The binder covers a surface made mostly of strands and loops on its target, 30S ribosomal protein S30 from Burkholderiales (the sequence may represent one domain). It is a 65-residue minibinder that meets this surface with two helices. All structures and binding outcomes here are computed, and none is measured.

Target sequence: MKLPVHIQFRGMEPSDALEISAREHAHRLESFAPNIMACRVCIDLEQKHKHQGRPYGVRIDLTLPGQELVVNRVQHEDVYVALRDAFDNMKRQLEDVVRKSRGQEKQHTVPLHGEVVRLDDAGGFGFIRTPDGDEYYFSRDNLAGTPFEHVQTGSAVQFIPEVAGEGLQAKRVSLGKHGMG

Starting binder: SDYLLQRAVDSYYEHLELIPRRDRLFLMHRIHRMVEEADRAGAGPEEQEETLEEIIREVREAAGQ

Modelled complex:
């Protein structure tokens, strides 16, 4: 990951040992999804009176190209168990994303049509929305025969959906007949 | 700079639950792409700082701050 794992502590003092453990768990996730963009781990301690036997909670937010995954607060009395269990949950979600992408890859790939709904000129990327409501990420490297500068919000585009990735990405993006570059 | 990048990431995660999903995806992709472009020796230091300040503002706006 280019961005450092972001670790937050709530209701407790920061712990170097927990930070190291959380970063190690997050690093291991990269073996399942090499294109993880960002990861946040929130470790919290609640008052025991209302949550007998399980005072620690762990939440994980993971960003992939075109999507995000969340493990909602996993509770345990042992914070290291909560951390492990939260990351085991995230691993299963990543495995599901990879399996779904591989299932799409095994199908005959048909070009999709969509509209550019978000664009960042400085970053050279954008998002395409299909009629189904799905949004696909693309960068300037994903364009076919069209300079990025010719793409505008509202452009009609055709693209090949990413079948090998862990998120929704668009490859070979080109302006449609009505997308006027 | 590293300081403004840290500020932008901190702001994003502090407001995460208030930011609509589409805005979260767009803003994090913007942060990530800016880090990648810095490695390519694209933008100068002042341009990077302006982009980071804009991202911090956009995070607040998307969160309704």
């Amino acid at each position: 990951m280019k961005l450092p794992v972001h670790i937050q502590f709530r209701g407790m003092e920061p712990s170097d040992a927990l930070e190291i453990s959380a970063r190690e768990h997050a690093h291991r996730l990269e073996s399942f999804a090499p294109n993880i963009m960002a990861c946040r781990v929130c470790i919290d301690l609640e008052q025991k009176h209302k949550h007998q036997g399980r005072p620690y909670g762990v939440r994980i937010d993971l960003t992939l190209p075109g999507q995000e995954l969340v493990v909602n607060r996993v509770q345990h009395e042992d914070v290291y168990v909560a951390l492990r269990d939260a990351f085991d949950n995230m691993k299963r979600q990543l495995e599901d994303v990879v399996r779904k992408s591989r299932g799409q890859e095994k199908q005959h790939t048909v070009p999709l049509h969509g509209e550019v709904v978000r664009l960042d000129d400085a970053g050279g990327f954008g998002f395409i929305r299909t009629p189904d409501g799905d949004e696909y990420y693309f960068s300037r490297d994903n364009l076919a025969g069209t300079p990025f500068e010719h793409v505008q919000t509202g452009s009609a585009v055709q693209f090949i959906p990413e079948v090998a990735g862990e998120g929704l990405q668009a490859k070979r993006v080109s302006l449609g007949k009505h997308g006027m570059g | 700079s590293d300081y403004l990048l840290q500020r932008a990431v901190d702001s994003y995660y502090e407001h995460l639950e208030l930011i609509p999903r589409r805005d979260r995806l767009f803003l994090m992709h913007r942060i990530h792409r800016m880090v990648e472009e810095a490695d390519r020796a694209g933008a100068g230091p002042e341009e990077q700082e302006e982009t980071l300040e804009e991202i911090i503002r956009e995070v607040r706006e998307a969160a309704g701050q």

Each candidate makes a replacement in the binder and is compared with the running best, initially the starting design.

## Candidate 1

Problem: What does E14D, in helix 1, do to predicted affinity?

Solution: Predicted affinity stays about level, so the start remains the running best. Glutamate only grazes target Q8. The shorter aspartate forms a hydrogen bond to it, with no evident benefit.

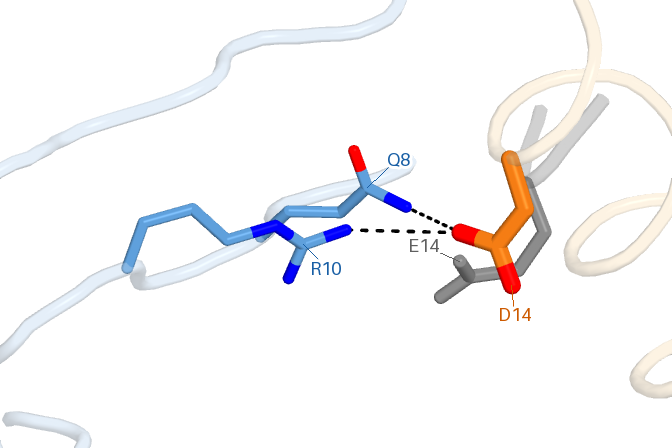
E14D near target Q8 and R10, with the old side chain gray, the new one orange and target residues blue. These views use one predicted model apiece and draw its polar contacts as dashes; the discussion ignores those that don't recur across predictions.

## Candidate 2

Problem: How does F26Y, in helix 2, fare?

Solution: Computed binding is essentially unchanged, and the replacement is dropped. Phenylalanine lies against target R118, L119, D120, F125 and F127. Tyrosine, with its added hydroxyl, keeps R118, D120 and F125, suggesting that the other contacts are dispensable.

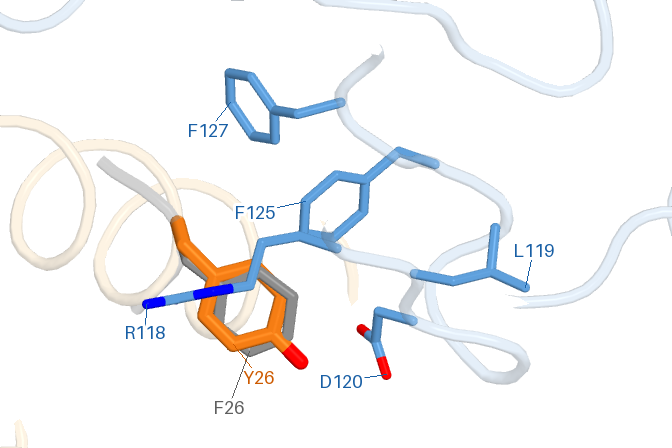
F26Y beside target R118, L119, D120, F125 and F127.

## Candidate 3

Problem: What follows from R24K, in helix 2?

Solution: The modelled interaction gets weaker, so arginine stays. Arginine both rests against target E68 and forms a salt bridge with it, whereas lysine keeps only the bridge. The broad, flat end of arginine may supply contact that charge alone cannot replace.

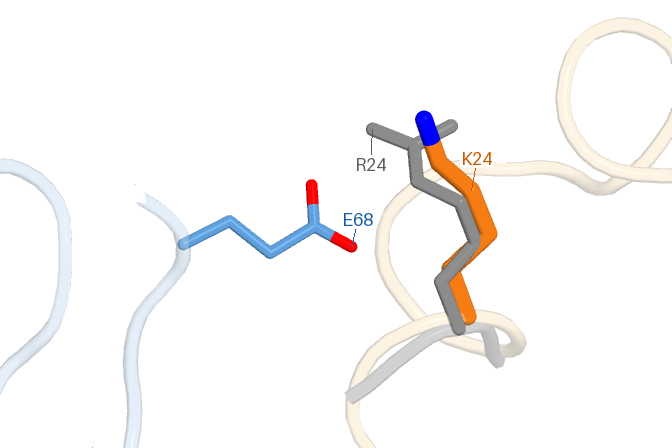
R24K with target E68.

## Candidate 4

Problem: How does E17H, in helix 1, compare with the running best?

Solution: It is predicted to bind about as tightly and is not kept. Glutamate forms a salt bridge with target R40, while histidine finds no lasting partner. This charge pair apparently contributes little.

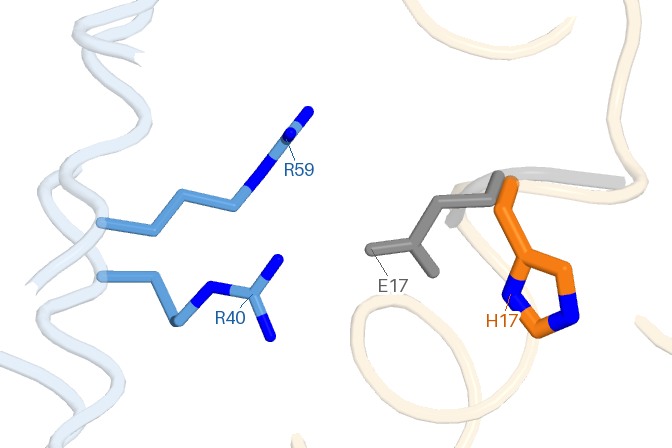
E17H near target R40 and R59.

## Candidate 5

Problem: What is the effect of L16N, in helix 1?

Solution: Predicted affinity hardly moves, and leucine stays. Leucine touches target D61, whereas the polar asparagine hydrogen-bonds to target R40. Binder H29 also gains a hydrogen bond to the backbone of target L64, but these changes bring no net advantage.

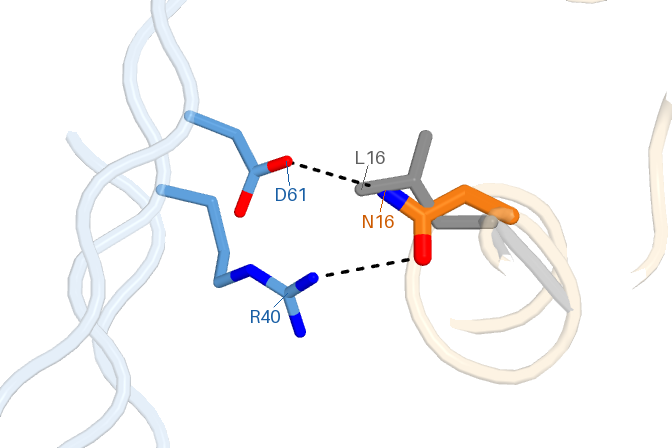
L16N with target R40 and D61.

## Candidate 6

Problem: What happens with F26L, in helix 2?

Solution: Computed binding holds steady, and the start is still the running best. Leucine retains phenylalanine's contacts with target R118, F125 and F127 but loses L119 and D120. Binder R22 and L25 newly touch target R118 and F127, respectively, perhaps compensating. An aromatic ring seems unnecessary here.

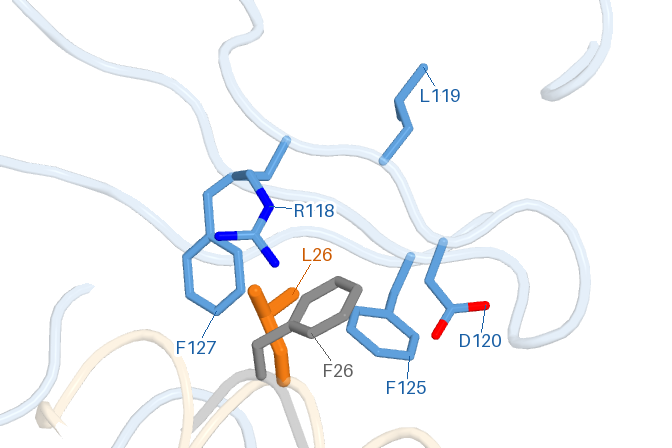
F26L among target R118, L119, D120, F125 and F127.

## Candidate 7

Problem: Does E14T, in helix 1, alter the modelled interaction?

Solution: The modelled interaction is much the same, and threonine is not adopted. Like glutamate, it merely brushes target Q8, so the negative charge appears to matter little.

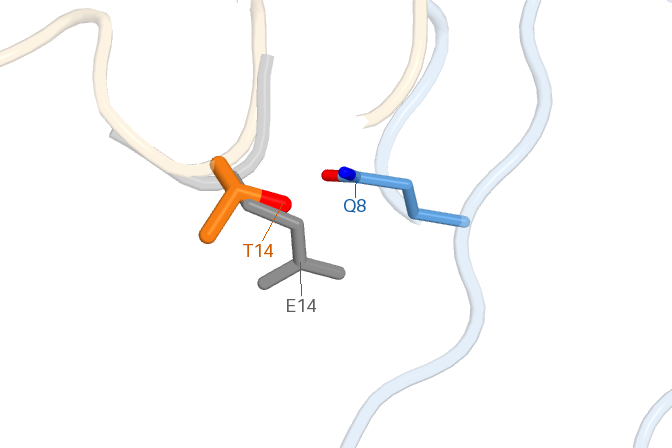
E14T near target Q8.

## Candidate 8

Problem: How does H32R, in helix 2, affect predicted affinity?

Solution: Predicted affinity increases, and this candidate becomes the running best. Histidine rests against target M37. The longer arginine keeps that contact and adds a hydrogen bond to the M37 backbone.

Elsewhere, binder D2 touches target K2 and hydrogen-bonds to its backbone, and binder L5 reaches target M1. Binder L16 and R22 stop lying against target D61 and E135, respectively, and binder R24 loses its salt bridge to target E68. The gain may reflect this wider resettling as much as any single bond.

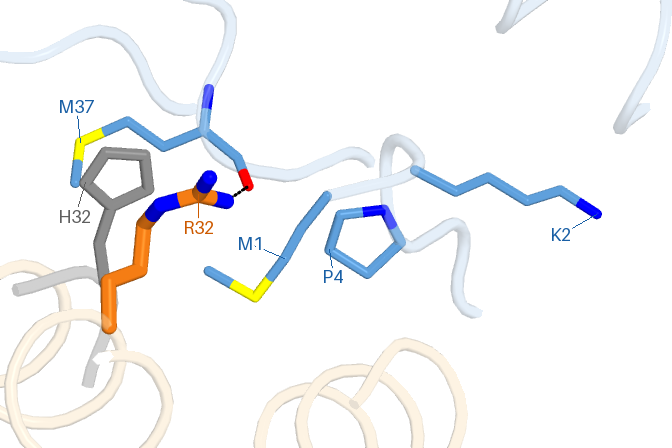
H32R with target M1, K2, P4 and M37.

## Candidate 9

Problem: With R32 in place, what does Y13F do in helix 1?

Solution: Predicted affinity is about equal, so tyrosine stays. Both rings lie against target H6, A38, C39 and R40. Without the hydroxyl, hydrogen bonds to target T63 and the A38 and C39 backbone disappear. The residue's own backbone still bonds to target R40 and adds Q8, while binder Y12 loses its hydrogen bond to target E68. The ring's fit probably matters more than the hydroxyl.

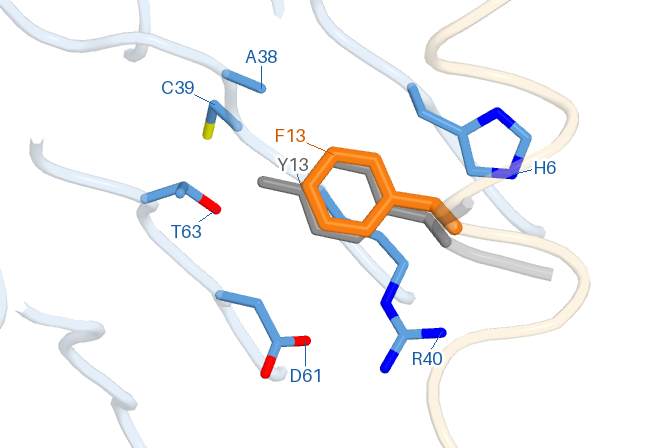
Y13F among target H6, A38, C39, R40, D61 and T63.

## Candidate 10

Problem: How does D23F, in helix 2, compare?

Solution: Computed binding shows no real shift, and the replacement is set aside. Aspartate's salt bridge to target R118 gives way to a ring lying against that residue. The backbone of binder R22 gains a hydrogen bond to target R118, and binder Y12 loses its bond to target E68. These exchanges may cancel out.

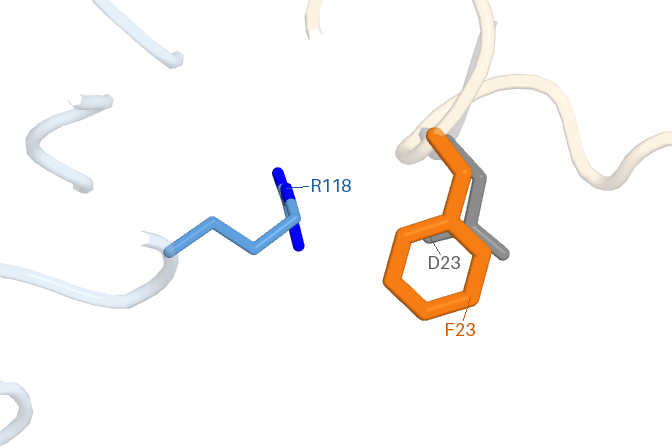
D23F beside target R118.

## Candidate 11

Problem: What comes of L5I, in helix 1?

Solution: The modelled interaction is about as strong, and leucine remains. Both isomers make hydrophobic contact with target M1 and P4, so the position of the branch seems unimportant. Binder R24 regains its salt bridge to target E68, while binder D2 no longer rests against target K2 and binder R33 loses a hydrogen bond to target Y137.

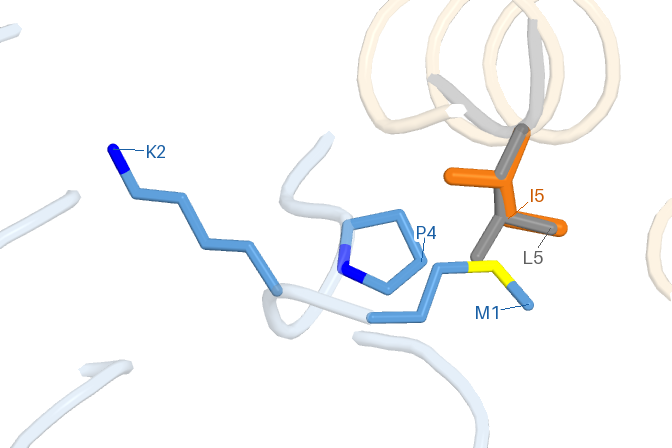
L5I with target M1, K2 and P4.

## Candidate 12

Problem: How does computed binding respond to E14I, in helix 1?

Solution: Computed binding stays roughly where it is, and the running best stands. In this design glutamate touches target H6, and isoleucine does likewise. The position appears to tolerate acidic, polar and hydrophobic side chains.

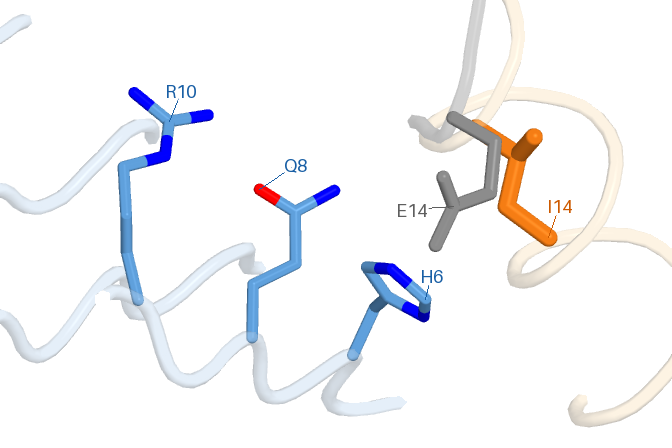
E14I near target H6, Q8 and R10.

## Candidate 13

Problem: What does V35Y, in helix 2, change?

Solution: The candidate is predicted to bind with similar strength and is not carried forward. Valine and the bulkier tyrosine both touch target M1. Binder E36 loses contact with target M1 and binder D2 lets go of target K2, suggesting that these contacts at the target's N terminus are expendable.

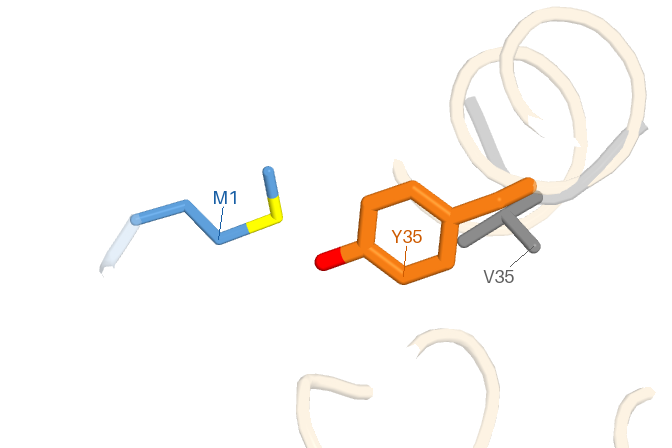
V35Y beside target M1.

## Candidate 14

Problem: What is the outcome of R32Q, in helix 2?

Solution: Predicted affinity is little changed, so arginine is retained. Glutamine still rests against target M37 but lacks the hydrogen bond to its backbone, while the backbone of binder R22 gains one to target R118. Neither the M37 bond nor the positive charge seems essential. A long, flexible polar side chain may be enough.

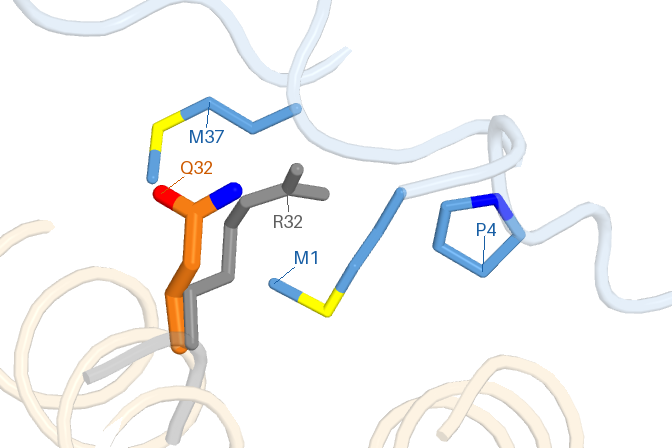
R32Q with target M1, P4 and M37.

## Candidate 15

Problem: How does F26R, in helix 2, fare against the running best?

Solution: Computed binding goes up, making this the new running best. Arginine keeps phenylalanine's contacts with target R118 and F125 but gives up L119, D120 and F127. Binder D23 loses its salt bridge to target R118, and binder R33 loses contact with target F125 and its hydrogen bond to Y137. Arginine can lie favorably against an aromatic ring such as F125, but the contacts, which show only losses, do not explain the gain.

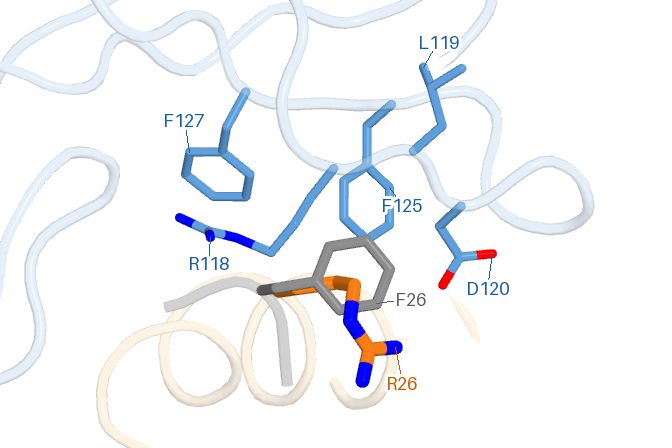
F26R among target R118, L119, D120, F125 and F127.

## Candidate 16

Problem: With R26 and R32 in place, what does H29D do in helix 2?

Solution: The candidate is predicted to bind more weakly, and histidine stays. Histidine nestles among target M37, P65, F125 and Y137 and hydrogen-bonds to the P65 backbone. Aspartate only skims M37, and binder L25 loses contact with target F127. A short, charged side chain probably suits this largely nonpolar site poorly.

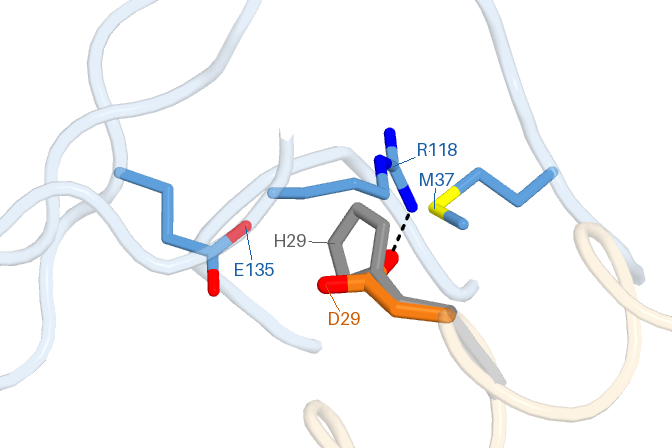
H29D with target M37, R118 and E135, showing the old binder laid onto the new pose.

## The design and its target

The overall best is candidate 15, which carries H32R and F26R. It is predicted to bind far more tightly than the start, and its interface is modelled with confidence.

Final binder: SDYLLQRAVDSYYEHLELIPRRDRLRLMHRIRRMVEEADRAGAGPEEQEETLEEIIREVREAAGQ

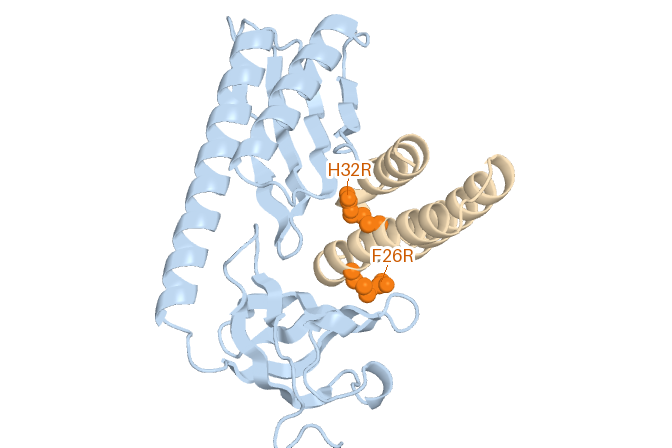
The final complex, with the target pale blue, the binder pale orange and side chains that differ from the start as orange spheres.

On helix 2, the predictions favor histidine at 29, nestled among target M37, P65, F125 and Y137, and arginine at 24 against target E68. They also favor arginine at 26 beside target R118 and F125, where phenylalanine, tyrosine and leucine perform alike. Against target M37, position 32 does best with a long polar side chain, either arginine or glutamine. Binder L25 and M28 add hydrophobic contact, though neither is varied here.

On helix 1, an aromatic ring at 13 covers target H6 and A38 through R40, with or without a hydroxyl, and leucine or isoleucine at 5 meets target M1 and P4. Binder positions 14, 16, 17, 23 and 35 tolerate the replacements tried.

The predictions argue against aspartate at 29 and lysine at 24, and against assuming that an extra hydrogen bond or more contact will by itself strengthen binding.